# Nanobody design against a DUF3574 domain-containing protein

Target, from Acetobacteraceae: MTLARCATLTGLLLAGGCTINAGAPRPAEVVVLPTPCPAGMTERSALTAFFGRNVRQDGREFLRVPEAEWERFRLAHLTPRFPQGSTILDAVGTWQGQALAEPTKVFLVTVPSETAEAALHSLRAAIDTYRRDFQQQSVGILVTKACAAGF

Starting nanobody: QVQLQESGGGLVQAGGSLRLSCAASGSLGKFNVMGWYRQAPGKEREFVATIEQDGNAYYADSVKGRFTISRDNAKNTVYLQMNSLKPEDTAVYYCAVFTLSDDDDSTAEAYWGQGTQVTVSS

The site is mainly helical, running from target E67 to R81, with P83, Q84 and P112 in loops, R44 on a strand and H121 in a further helix. Numbering is sequential along each chain, not by an antibody scheme. All structures and binding effects here are computed, with none measured at the bench.

At the start, nanobody F31 (CDR1) lies against target R72 and L75, while nanobody V33, E52 and Y58 meet target A76 and H77. Nanobody Y37, F47 and T50 surround target P80, and CDR3 residues F98, L100 and S106 cover target E71, L75, T79 and P80. Each round modifies the best design so far, called the parent.

## Round 1: F31W/S106T

The F31W/S106T variant is predicted to be a worse binder than the parent. F31 originally rests on target R72 and L75, and S106 on target E71, but the variant cannot be placed reliably. Tryptophan's larger ring may crowd the helix, though the two substitutions are not separated here. Neither is kept.

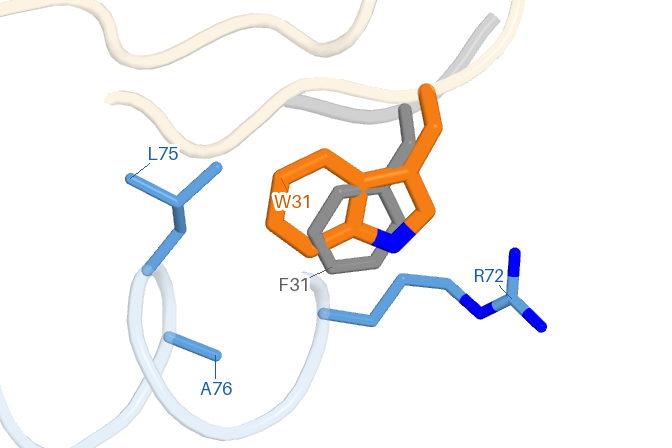
F31W beside target R72, L75 and A76, with the old side chain gray, the new one orange and target residues blue. These views use one predicted model apiece and draw its polar contacts as dashes; the text goes by what most predictions agree on, which may be fewer bonds.

## Round 2: F98H/A108G

F98H/A108G likely makes the nanobody a far looser binder in the model. In the parent, F98 spans target L75, T79 and P80, and A108 grazes target R74 and L75. No dependable complex emerges for the variant. Glycine could make CDR3 too flexible while histidine reduces its nonpolar surface, and the pair is discarded.

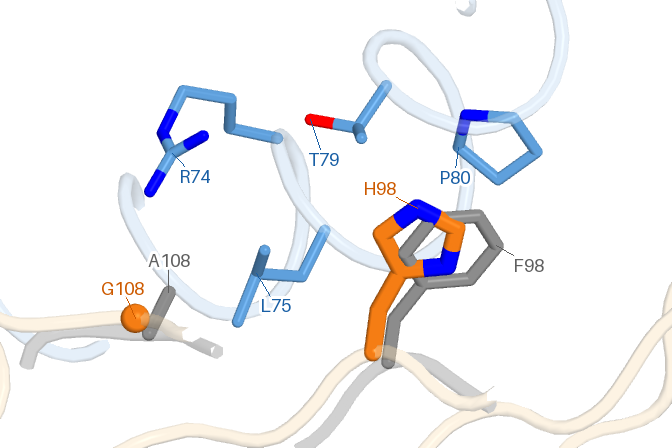
F98H and A108G with target R74, L75, T79 and P80.

## Round 3: F98H/S106T

Relative to the parent, F98H/S106T gives a roughly equivalent predicted binder. The smaller H98 keeps target L75 and T79 but gives up P80, and nanobody W112 leaves target P83. Meanwhile T106 reaches target E67 as well as E71, and nanobody L100 picks up target E71. Gains and losses may cancel, and the parent stays. Histidine's tolerance here casts suspicion on A108G in round 2.

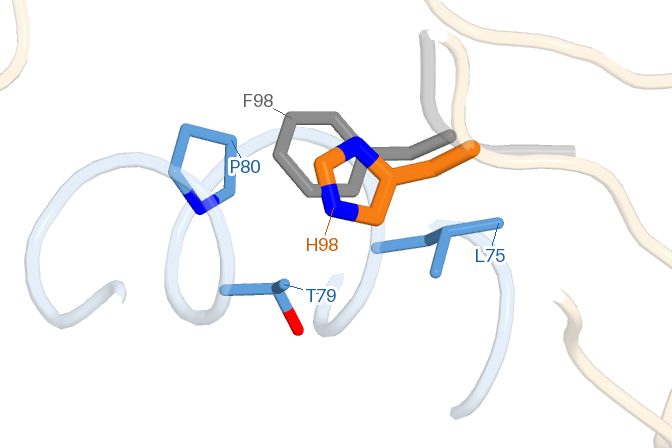
F98H with target L75, T79 and P80.

## Round 4: F98M/L100Q

F98M/L100Q is flagged for a possible large loss of predicted affinity. Both original CDR3 side chains touch target L75, and the variant's binding position is uncertain. Trading a rigid ring for flexible methionine, and leucine for polar glutamine, plausibly weakens this nonpolar patch. The pair is dropped.

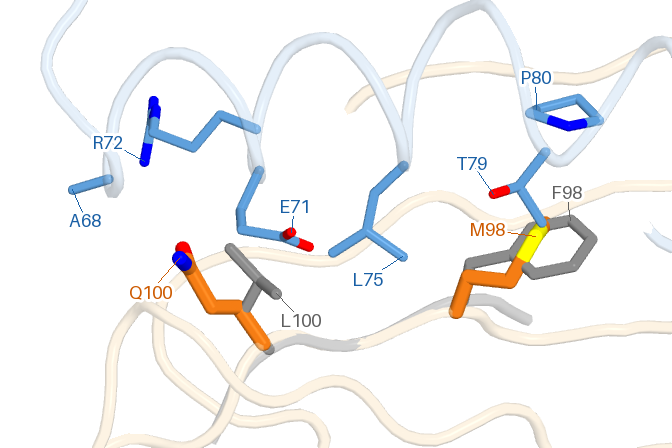
F98M and L100Q with target A68, E71, R72, L75, T79 and P80.

## Round 5: T50S/S106T

Modelled binding of the T50S/S106T variant is stronger than the parent's. In CDR2, serine lacks threonine's methyl group and only brushes target P80. T106 again adds target E67 to its E71 contact, and nanobody L100 again gains target E71. The extra methyl at 106 may fit the helix better, or the smaller residue at 50 may ease crowding. Both substitutions carry forward into the new parent.

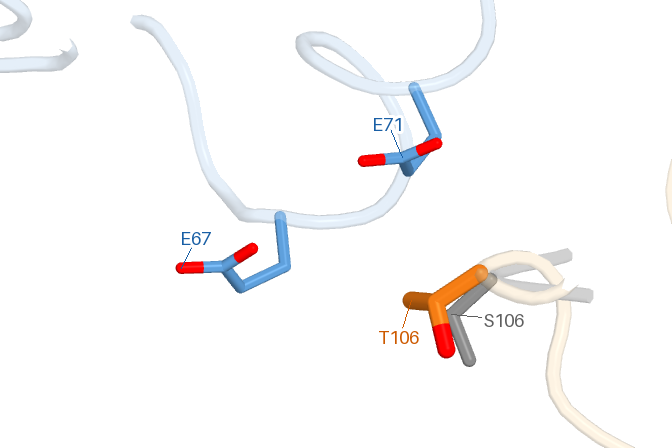
S106T with target E67 and E71.

## Round 6: F98H/T107K

Against this target, the F98H/T107K variant is a far worse predicted binder than the parent. H98 holds target L75 and T79 but loses P80, and neither residue at 107 makes a lasting contact. Nanobody A108 gains target L75. However, nanobody Y37 loses its hydrogen bond to the target P80 backbone, W112 leaves target P83, and T106 leaves target E71. CDR3 may have shifted unfavorably, and the parent is retained.

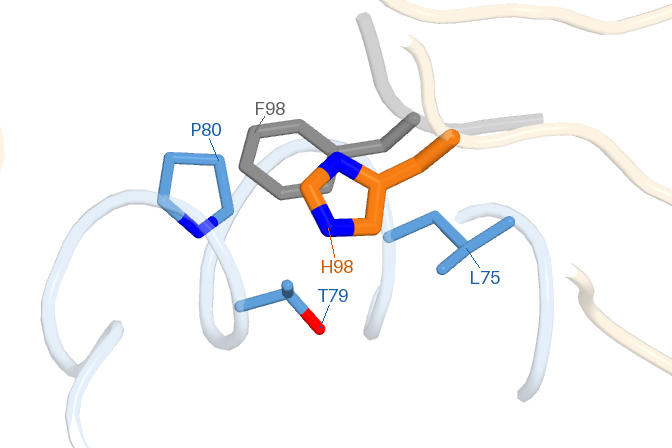
F98H near target L75, T79 and P80.

## Round 7: F98H/A110S

F98H/A110S likely makes the nanobody a tighter binder, according to the prediction. Position 110 in CDR3 has no consistent target contact before or after. As in round 6, H98 gives up target P80, A108 gains target L75, and the Y37 hydrogen bond and W112 contact disappear, so those losses alone cannot explain that round. This time T106 keeps target E71. Serine might support the loop's shape, but the contacts do not settle the cause. The pair joins the parent.

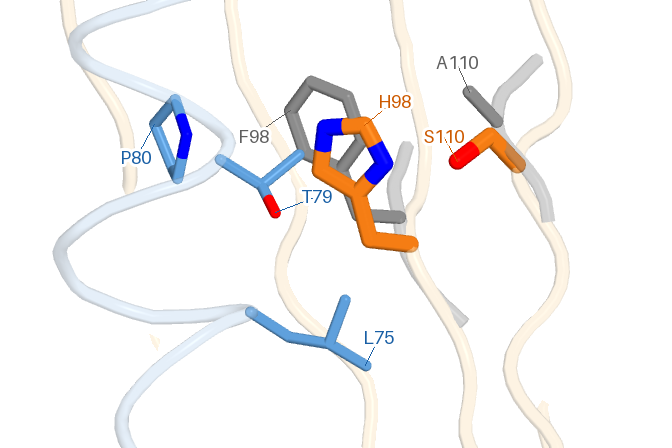
F98H and A110S with target L75, T79 and P80.

## Round 8: H98E/T106R

Compared with the parent, H98E/T106R is expected to give a much poorer binder. H98 sits against target L75 and T79, and T106 against target E67 and E71, whereas the variant finds no convincing placement. Arginine might seem suited to those glutamates, but it is much longer than threonine, and glutamate at 98 brings charge to a largely nonpolar spot. Either could be responsible, and neither is adopted.

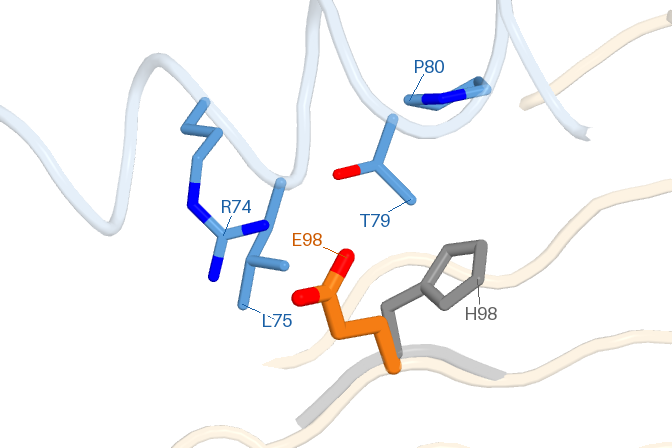
H98E, laid onto the earlier design's pose, with target R74, L75, T79 and P80.

## Round 9: T99I

T99I is flagged for a possible gain in predicted affinity. This CDR3 position only skims target L75 with either side chain. Nanobody Y58 loses a hydrogen bond to target H77, and L100 loses contact with target R72, so the contacts do not explain the gain. Isoleucine keeps threonine's branching while being nonpolar, which may steady the loop. T99I is carried forward.

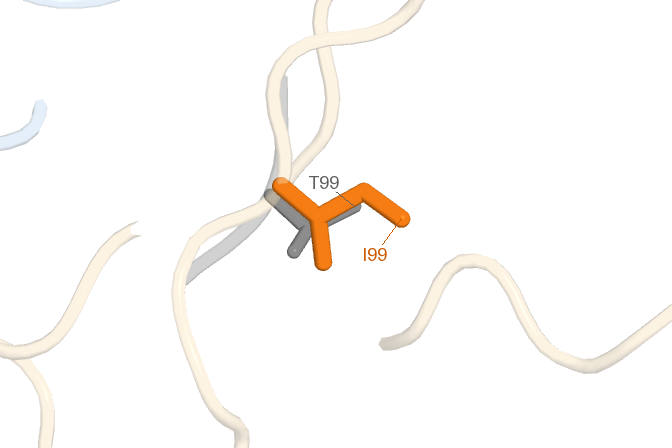
Close-up of T99I, with no target residue near enough to draw.

## Round 10: F31W

Computed binding of the F31W variant is far weaker than the parent's. Tryptophan keeps target R72 and L75 and adds A76, and nanobody V33 gains target L75, but S50 loses target P80. The larger ring may push the nanobody out of its preferred seat despite touching more residues. Tested alone, it also offers a likely explanation for round 1. F31 stays.

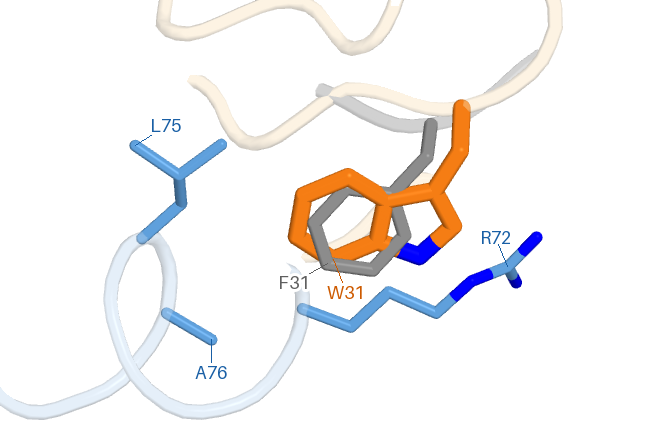
F31W with target R72, L75 and A76.

## Round 11: Q53S/T107K

The Q53S/T107K variant is predicted to bind the target about as well as the parent. Neither position 53 in CDR2 nor 107 in CDR3 engages the target consistently, before or after. Lysine's tolerance here suggests that the drop in round 6 depended on the surrounding sequence. The parent is unchanged.

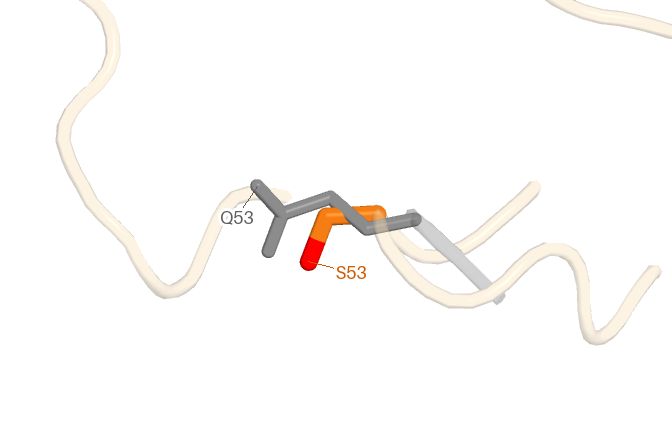
Close-up of Q53S, with no target residue close enough to show.

## Round 12: I99F/A108F

In the model, I99F/A108F likely makes the nanobody a much looser binder. I99 lies at the edge of target L75 and A108 rests against it, but with two phenylalanines the complex is poorly defined. There may be too little room for the added rings between CDR3 and the helix. Both are left behind.

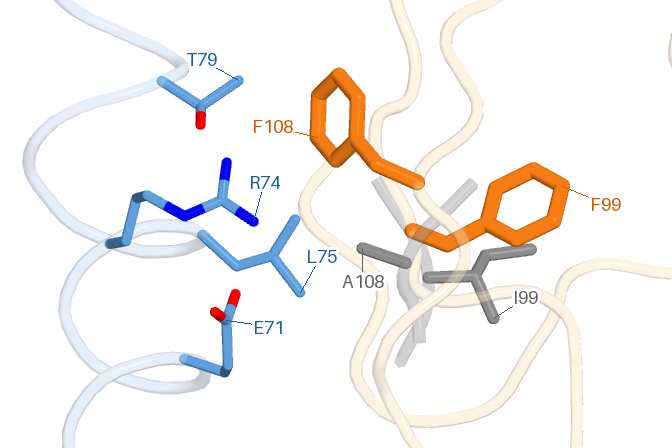
I99F and A108F with target E71, R74, L75 and T79.

## Round 13: L100F/T106R

Relative to the parent, L100F/T106R yields a far poorer predicted binder. L100 contacts target L75 and T106 contacts target E67, while the variant has no trustworthy arrangement on the target. Both replacements add bulk, which may obstruct the fit. Arginine at 106 has now appeared in two large losses, though never alone. The parent stands.

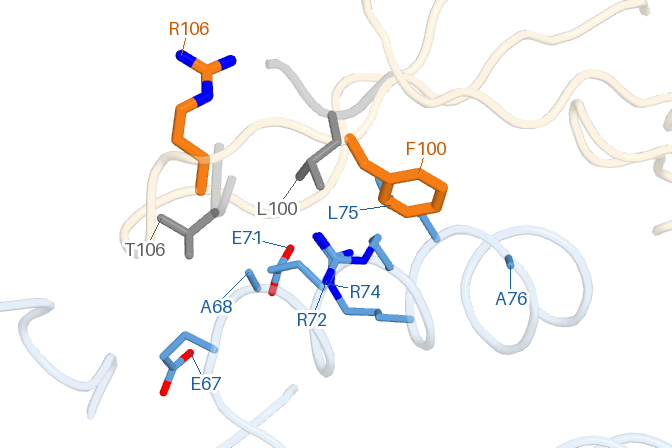
L100F and T106R, laid onto the earlier design's pose, with target E67, E71, R72 and L75 among the residues drawn.

## Round 14: F31D/H98F

F31D/H98F is flagged for a possible steep fall in predicted affinity. F98 extends from target T79 to P80 and P83, the Y37 hydrogen bond and W112 contact return, and nanobody V33 gains target L75. But D31 hardly reaches target R72 and L75. Nanobody E44 also loses a salt bridge to target R44, L100 leaves target L75, and D105 leaves target A68. Since earlier parents carried F98, losing the ring at 31 is the likelier cause. The pair is not kept.

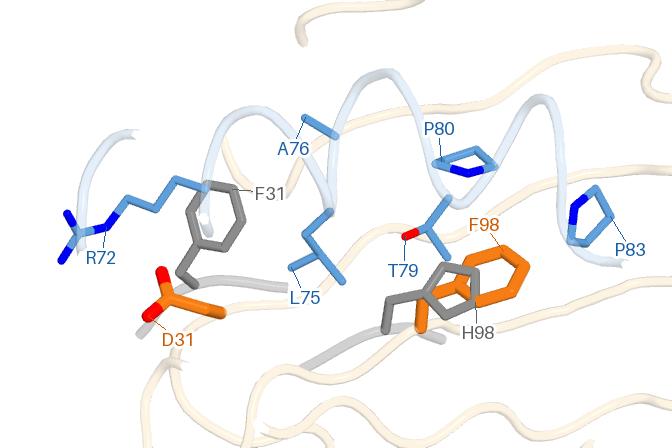
F31D and H98F with target R72, L75, A76, T79, P80 and P83.

## Round 15: F31I/E52D

Predicted binding of the F31I/E52D variant is much weaker than the parent's. F31 covers target R72 and L75, and E52 in CDR2 lies against target A76, but the variant's position is unresolved. Isoleucine lacks a flat ring and aspartate is shorter than glutamate, so either may fit the helix poorly. Neither is retained.

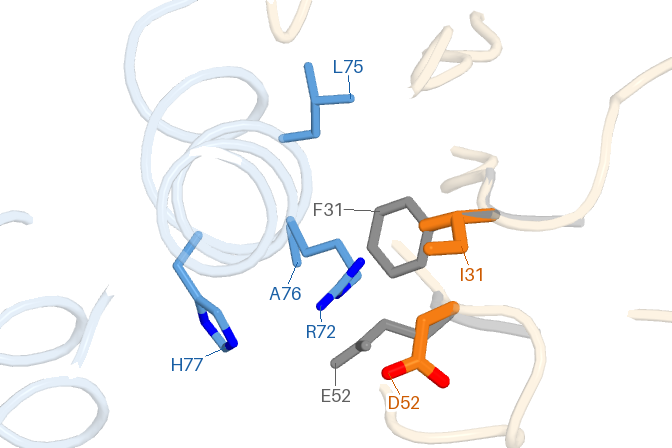
F31I and E52D, laid onto the earlier design's pose, with target R72, L75, A76 and H77.

## Final design

The best design comes from round 9 and carries T50S/F98H/T99I/S106T/A110S. It is predicted to bind far better than the start, with a confidently modelled interface.

Final sequence: QVQLQESGGGLVQAGGSLRLSCAASGSLGKFNVMGWYRQAPGKEREFVASIEQDGNAYYADSVKGRFTISRDNAKNTVYLQMNSLKPEDTAVYYCAVHILSDDDDTTAESYWGQGTQVTVSS

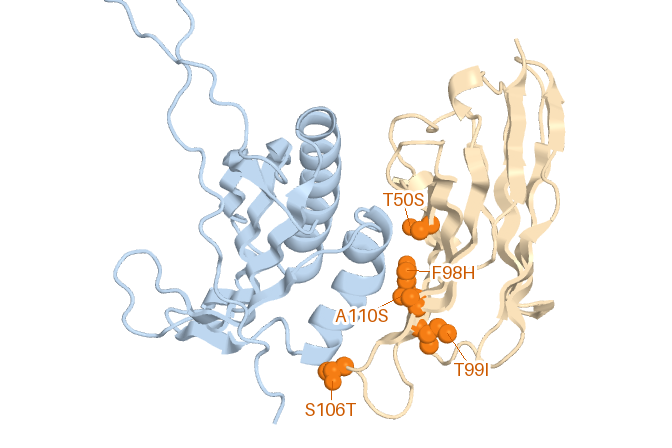
The final complex, with the target pale blue, the nanobody pale orange and side chains that differ from the start as orange spheres.

## What the target wants

The predictions favor close, moderately sized side chains around target L75. Keep phenylalanine at nanobody position 31, against target R72 and L75: tryptophan is disfavored alone, and aspartate and isoleucine in combination. In CDR3, the favored set is L100 and small A108 on target L75, compact T106 on target E67, and nonpolar I99 just off the interface. Position 98, on target T79, accommodates histidine or phenylalanine depending on its neighbors.

Nanobody Y37, F47 and small S50 enclose target P80, with V33 and E52 on target A76 and Y58 on target H77. At the edges, nanobody E44 forms a salt bridge with target R44, and D61 hydrogen-bonds to target H121. Of these, only 50 and 52 were varied.

The predictions discourage extra bulk at nanobody 99, 100, 106 or 108, glycine at 108, glutamine at 100, and glutamate or methionine at 98, although all of that evidence comes from paired substitutions. Overall fit appears to matter more than added contacts.